Our target is the putative dynein heavy chain from Streblomastix strix.

The target sequence we work with is: MSFSPFKEPHKNAIDKWIQLLQRVSLVVEEWLKCQKRWIYLEPIFSSEDIQRQLPVEHKIFQGVDRAWRRLMNQTHAKPSVLEFCAPENLLTTFQEMFSVLESVANGLESYLETKRKAFPRFYFLSSDELLDILSQTKDPT

The starting minibinder is: SSDEDLKILIKLLEKLLKFVADPDLSIEIKEQILKGLKEMEKIAKKAKKDGDSDNVFDKIEKILKKMIKEIKKKKAKNKEKKKKKKKS

The predicted pose of the binder on its target:
Amino acid sequence: MSFSPFKEPHKNAIDKWIQLLQRVSLVVEEWLKCQKRWIYLEPIFSSEDIQRQLPVEHKIFQGVDRAWRRLMNQTHAKPSVLEFCAPENLLTTFQEMFSVLESVANGLESYLETKRKAFPRFYFLSSDELLDILSQTKDPT
Amino acid sequence: SSDEDLKILIKLLEKLLKFVADPDLSIEIKEQILKGLKEMEKIAKKAKKDGDSDNVFDKIEKILKKMIKEIKKKKAKNKEKKKKKKKS
Repeated sequence: MSFSPFKEPHKNAIDKWIQLLQRVSLVVEEWLKCQKRWIYLEPIFSSEDIQRQLPVEHKIFQGVDRAWRRLMNQTHAKPSVLEFCAPENLLTTFQEMFSVLESVANGLESYLETKRKAFPRFYFLSSDELLDILSQTKDPT
Repeated sequence: SSDEDLKILIKLLEKLLKFVADPDLSIEIKEQILKGLKEMEKIAKKAKKDGDSDNVFDKIEKILKKMIKEIKKKKAKNKEKKKKKKKS
């Protein structure tokens, strides 16, 4: 083993940084996945038309939105991400939130696909364009 | 082993820089990441001053400066969006 006097004082700090950054990296990666889904879904489910058309998905989204907002408020109380990521269950919490957000997103896409099958000209529209049309249309029935 | 540890550290910091640069990650999370890493910057500056001339501490400082730049860029973009929402 090579023993440099220069290595010993910094080795403990480097080892602690590696362990901490590995945990932070995993948590932030999952956090970002949740953030990306939440940013997309939140304005969609603020539409009363979408809430009426997708009541099951809306209810599921309300639950995860409440948990997401509570968790984001907790991050404002922490002085740094290093302290916020200290709880061991935080990674699992974000993984579970992402799974719920994915199920809501999949339900939304299935609803849009049903509309496209009924009116094939909708295949020329992005999901955002189709949502704009469906959220502005009065229920004809 | 020490060289390998420093390579691992730099790779982790570069991954965090990618998160800070991601436009979908909120400014609050980016600032929390930067706050947690500024203690590393202090240690890196002290190691350089105390004669521990390893270029890895220069790389750590450069990565942190890039994170600061990305956060400032996001703050400026958020200000522009707020001004566009305030219509006359």

Every structure and binding effect here is a prediction, computed from modelled interfaces rather than measured.

We begin with Q32M, in the binder's second helix. The original glutamine hydrogen-bonds to the backbone of target T75, K78, S80 and V81. The prediction flags this swap as much tighter than the start, making it the best design so far. Methionine gives up those side-chain bonds, keeps a backbone-to-backbone bond with V81, and nestles among target W31, T75, K78, P79, V81 and F84. This largely greasy pocket probably suits a flexible, nonpolar chain better than an amide.

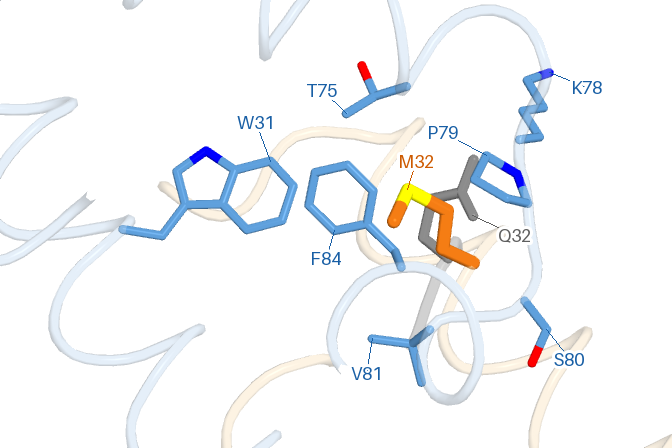
Q32M beside target W31, V81 and F84, with the old side chain gray, the new one orange and target residues blue. Only one of the repeated predictions is pictured each time, with dashes for its possible hydrogen bonds; the description keeps to bonds found in a majority of the models.

Keeping M32, we try F57H in the third helix, where phenylalanine rests against target H10, I14 and W17. A quick look at the prediction suggests this hurts binding. Histidine finds no lasting contact with the target, perhaps because its ring is too small and polar for that patch. We keep F57.

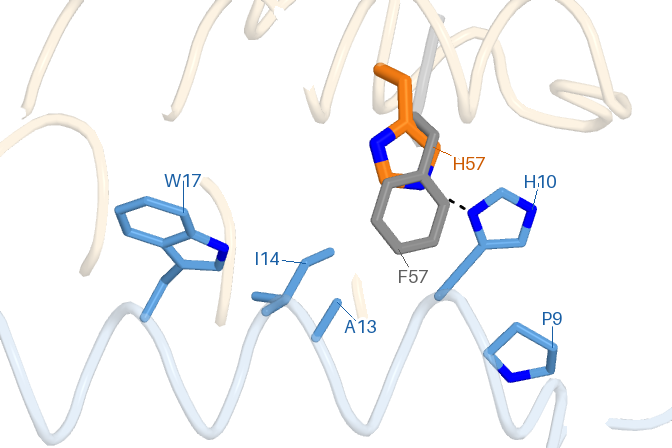
F57H with target H10, I14 and W17.

Next is G36S, in the second helix, where glycine only grazes target S80 and L82. The swap is expected to leave complex formation about as it was, and we do not keep it. Serine hydrogen-bonds to S80 and the backbone of V81 and L82, while binder E39 loses its own bond to S80. That trade, and the cost of taking a hydroxyl out of water, may cancel the gain.

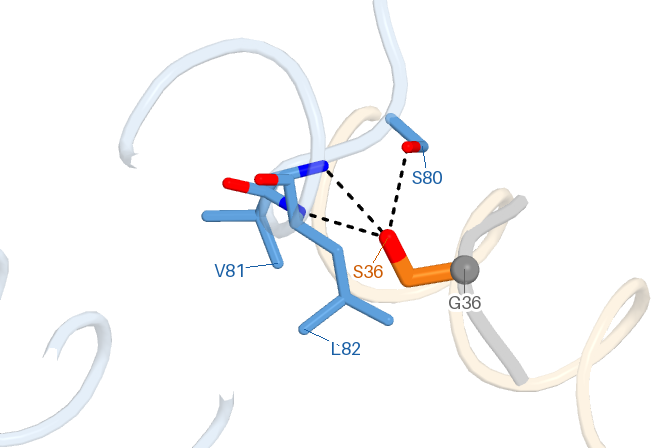
G36S with target S80, V81 and L82.

Now we pair I33Y with D52H. The second-helix isoleucine touches target V81, and the aspartate, in a loop, touches target H10. The predicted consequence is greatly weakened binding. The model cannot place this binder reliably, so there are no new contacts to read. Tyrosine might crowd the interface, but we cannot pin the result on either swap, and both are dropped.

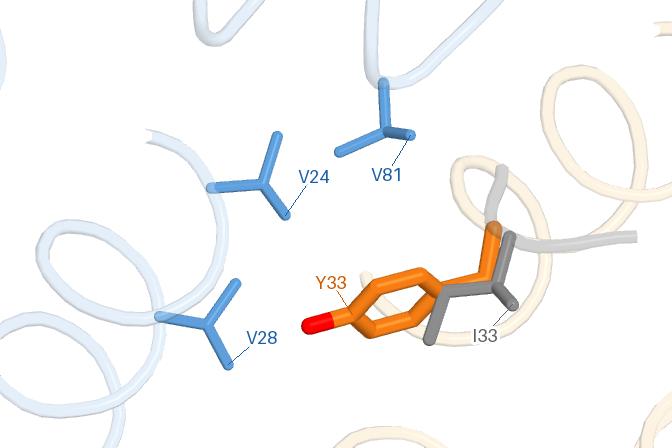
I33Y with target V24, V28 and V81.

L12V takes us to the first helix, where leucine spans target I18, L21 and Q22. This variant's predicted affinity is lower than that of the best design so far. Valine still meets L21 and Q22 but loses I18, so the leucine's extra reach probably matters, and it stays.

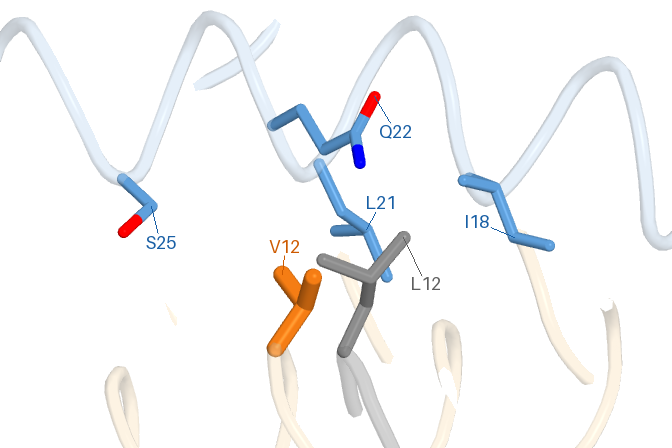
L12V with target I18, L21, Q22 and S25.

One turn along comes K15N. The lysine lies against target S25 and forms a salt bridge with target E29. In the model, this variant looks like a much worse binder than the best design so far. Asparagine is short and neutral: it hardly reaches S25, and the salt bridge is gone. Losing that charge pair is the likely cause, so K15 remains.

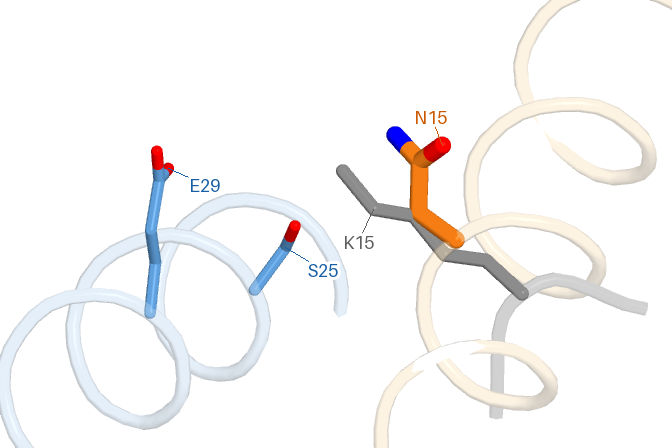
K15N with target S25 and E29.

We then combine M32V and G36L. The methionine fills the pocket by target W31 and F84, and the glycine skims target S80 and L82. The prediction flags the pair as probably indistinguishable from the best design so far. Valine retains P79, V81 and F84 but loses W31, T75 and K78, while leucine reaches target L20 and V81. Added bulk at one position may offset lost bulk at the other, though this design cannot separate them. Neither is carried forward.

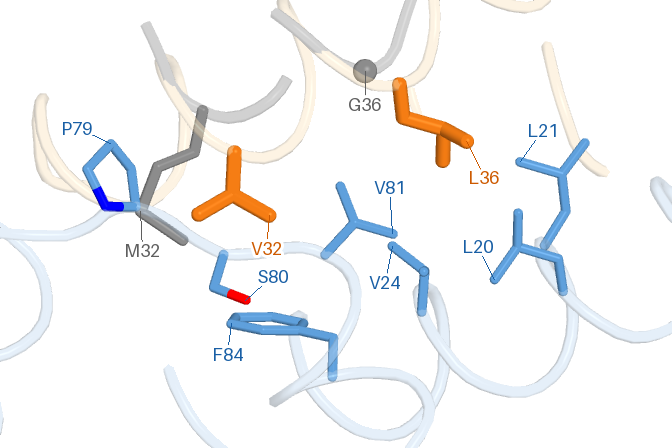
M32V and G36L with target L20, P79, V81 and F84.

M40K changes a second-helix methionine that lies against target W17 and L82. At a glance, the modelled effect on binding is harmful. Lysine holds on to W17 but loses L82, and binder M32 loses target W31. A positive charge is probably unwelcome among these nonpolar side chains, so we retain M40.

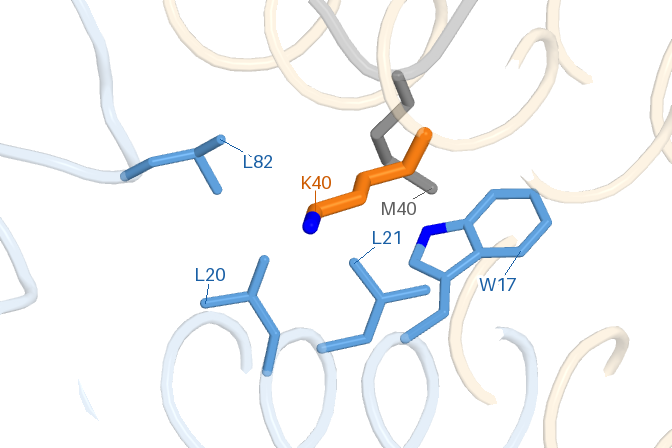
M40K with target W17, L20, L21 and L82.

With M32W we return to the methionine seated among target W31, T75, K78, P79, V81 and F84. This swap is predicted to strongly disfavor complex formation. Tryptophan touches W31, S80, V81 and F84 and hydrogen-bonds to the T75 backbone, but loses K78 and P79. Those contacts alone hardly explain so large a drop; the rigid ring may simply fit poorly. Methionine stays.

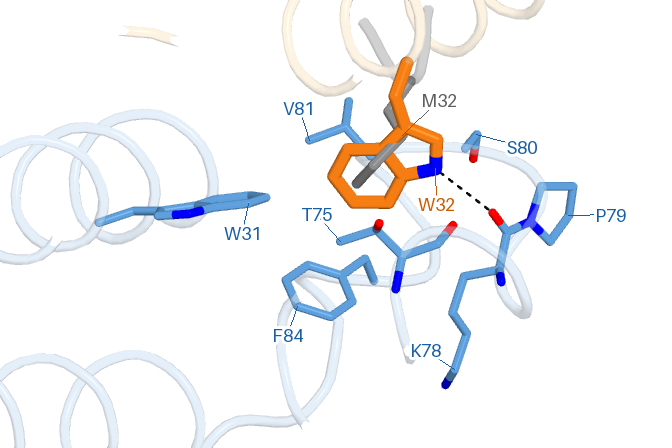
M32W with target W31, T75, V81 and F84.

The next design joins F19H to M32W. The first-helix phenylalanine covers target S25, V28 and E29, and the methionine occupies its usual pocket. The computed consequence is far weaker binding than for the best design so far. Histidine keeps only E29, and tryptophan only W31 and P79. Since M32W alone already brings a large drop, we cannot tell what F19H adds. We take neither.

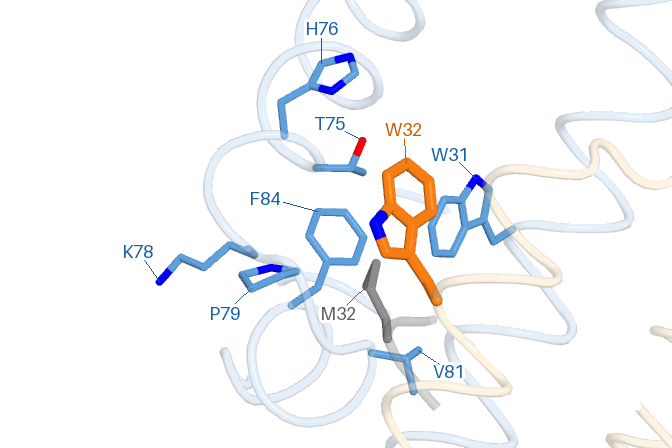
M32W, from the paired design, with target W31, P79, V81 and F84.

D52A changes the loop aspartate that sits against target H10. Judging by the model, affinity is lower than for the best design so far. Alanine still touches H10, so the contacts do not explain the result. Aspartate may help shape the binder's loop, and we leave it in place.

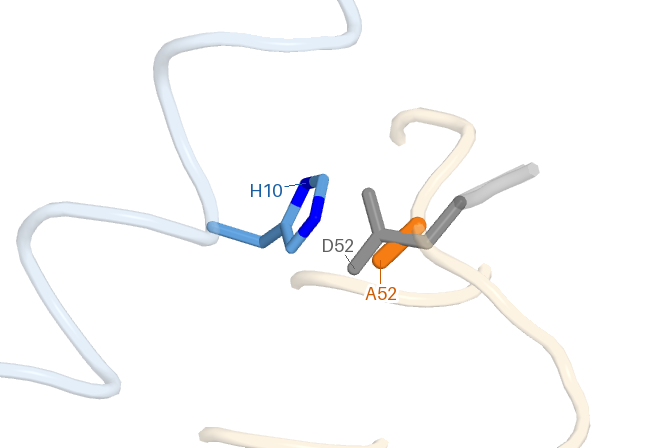
D52A near target H10, with the old binder laid onto the new pose.

Now consider I29T with M40I, both in the second helix. The isoleucine meets target W31, and the methionine target W17 and L82. This variant looks, computationally, like a far worse binder than the best design so far. Threonine still touches W31, while the new isoleucine keeps W17 and trades L82 for L21. Both swaps shorten a side chain, which may loosen the fit, but their shares are unknown. Both are set aside.

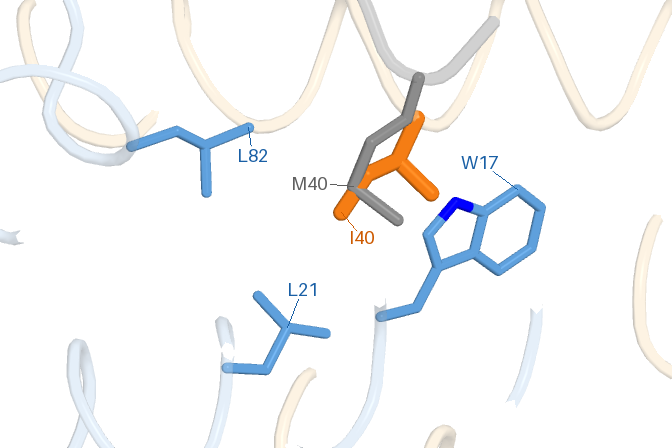
M40I with target W17, L21 and L82.

In the same helix we pair G36A with I43E. The glycine brushes target S80 and L82, and the isoleucine leans on target W17. The prediction flags this pair as probably tighter, and it becomes the best design so far. Glutamate still lies against W17 and now hydrogen-bonds to it, presumably at the ring NH. Alanine only brushes V81 but may steady the helix. Elsewhere, binder D24 gains a salt bridge to target K36, while binder M32 loses target W31, T75 and P79. Neither swap can take the credit alone, and both go forward with M32.

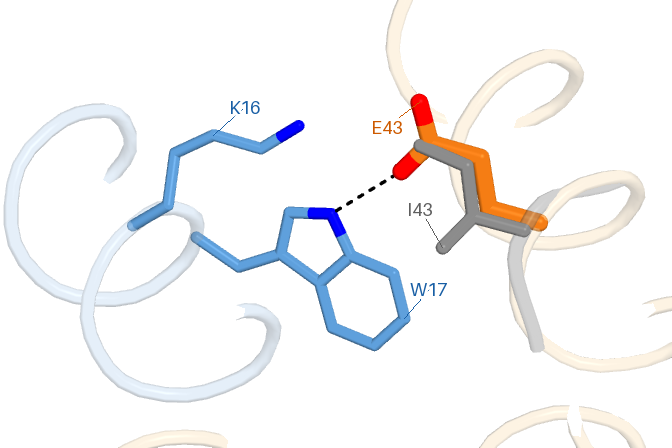
I43E near target K16 and W17, with the old binder laid onto the new pose.

On that background we try F57Y, at the phenylalanine facing target H10, I14 and W17. A quick pass over the prediction suggests it is binding-neutral. Tyrosine preserves these contacts and adds a hydrogen bond to the H10 backbone. Taken with the histidine result, this suggests the large, mostly nonpolar ring does the work and the hydroxyl adds little. We stay with phenylalanine.

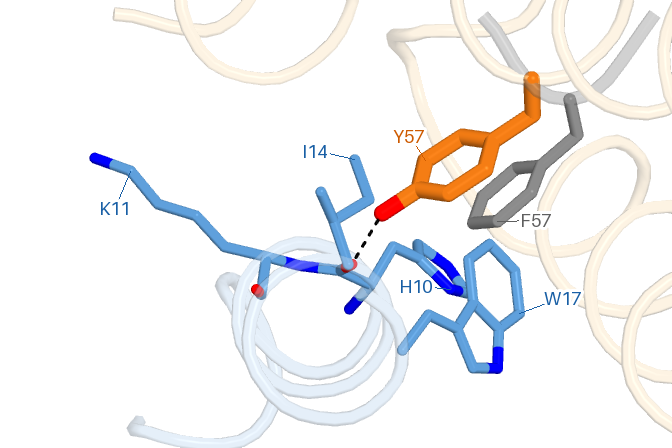
F57Y with target H10, I14 and W17.

Next, D22E accompanies F57Y. The loop aspartate touches target L32 and forms a salt bridge with target K36, while the phenylalanine sits by target H10, I14 and W17. The pair is expected to disfavor complex formation heavily. Tyrosine behaves as before, which points to D22E. Glutamate keeps L32 but loses the salt bridge; binder D24 loses its bridge to K36 too, and binder L25 and S26 leave target W31. The charge is unchanged, so the extra length probably upsets the loop's fit. We keep neither swap.

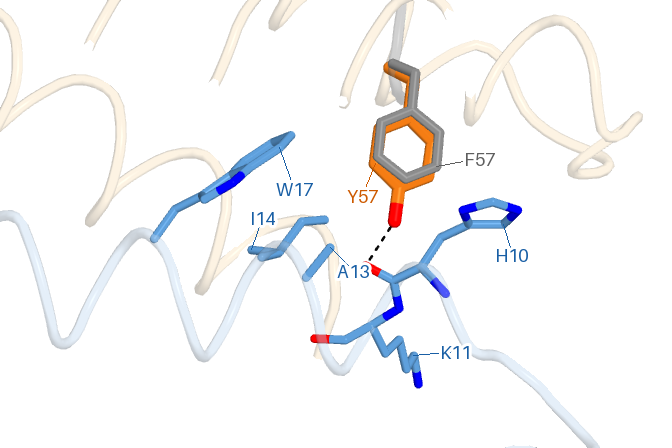
F57Y, from the paired design, with target H10, I14 and W17.

Here is I29T by itself, at an isoleucine that now touches target W31 and F84. The predicted consequence is weakened binding. Threonine keeps W31 but loses F84, and binder L25 also loses W31. A smaller, more polar side chain probably fills this aromatic corner less well, so I29 stays.

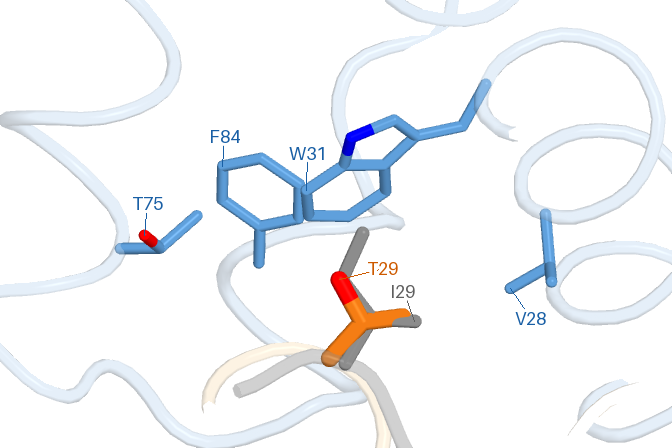
I29T with target V28, W31, T75 and F84.

The best design overall carries Q32M, G36A and I43E. It is predicted to bind far better than the start, with a confidently modelled interface.

Its sequence is: SSDEDLKILIKLLEKLLKFVADPDLSIEIKEMILKALKEMEKEAKKAKKDGDSDNVFDKIEKILKKMIKEIKKKKAKNKEKKKKKKKS

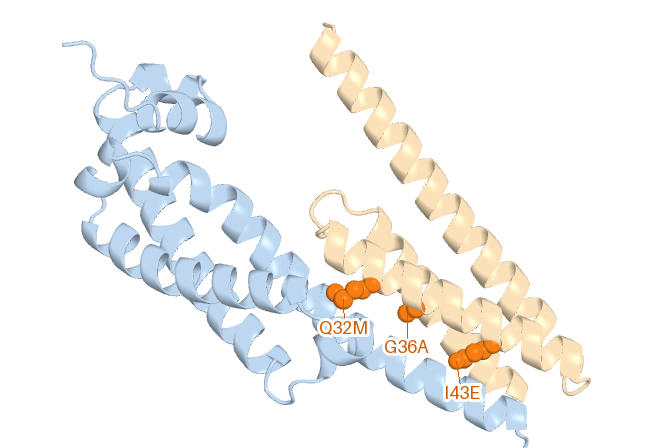
The whole final complex, with the target pale blue, the binder pale orange and the side chains that differ from the start as orange spheres.

So what does this target want? The predictions favor well-fitted nonpolar side chains along its helical face. On the binder, that means flexible methionine at 32 against target V81 and F84, isoleucine at 29 by W31 and F84, leucine at 12 reaching I18, and methionine at 40 beside W17. Position 57 takes phenylalanine or tyrosine against target H10, I14 and W17.

Around that core, the predictions favor binder K15 paired with target E29, binder D22 paired with target K36, and aspartate at 52. Position 36 appears tolerant, and alanine there is favored together with a glutamate at 43 that hydrogen-bonds to target W17.

They argue against tryptophan at 32, lysine at 40, smaller or more polar replacements at 12, 29 and 57, and disturbing either charge pair. An extra hydrogen bond, as with serine at 36 or tyrosine at 57, is no guarantee of better predicted binding.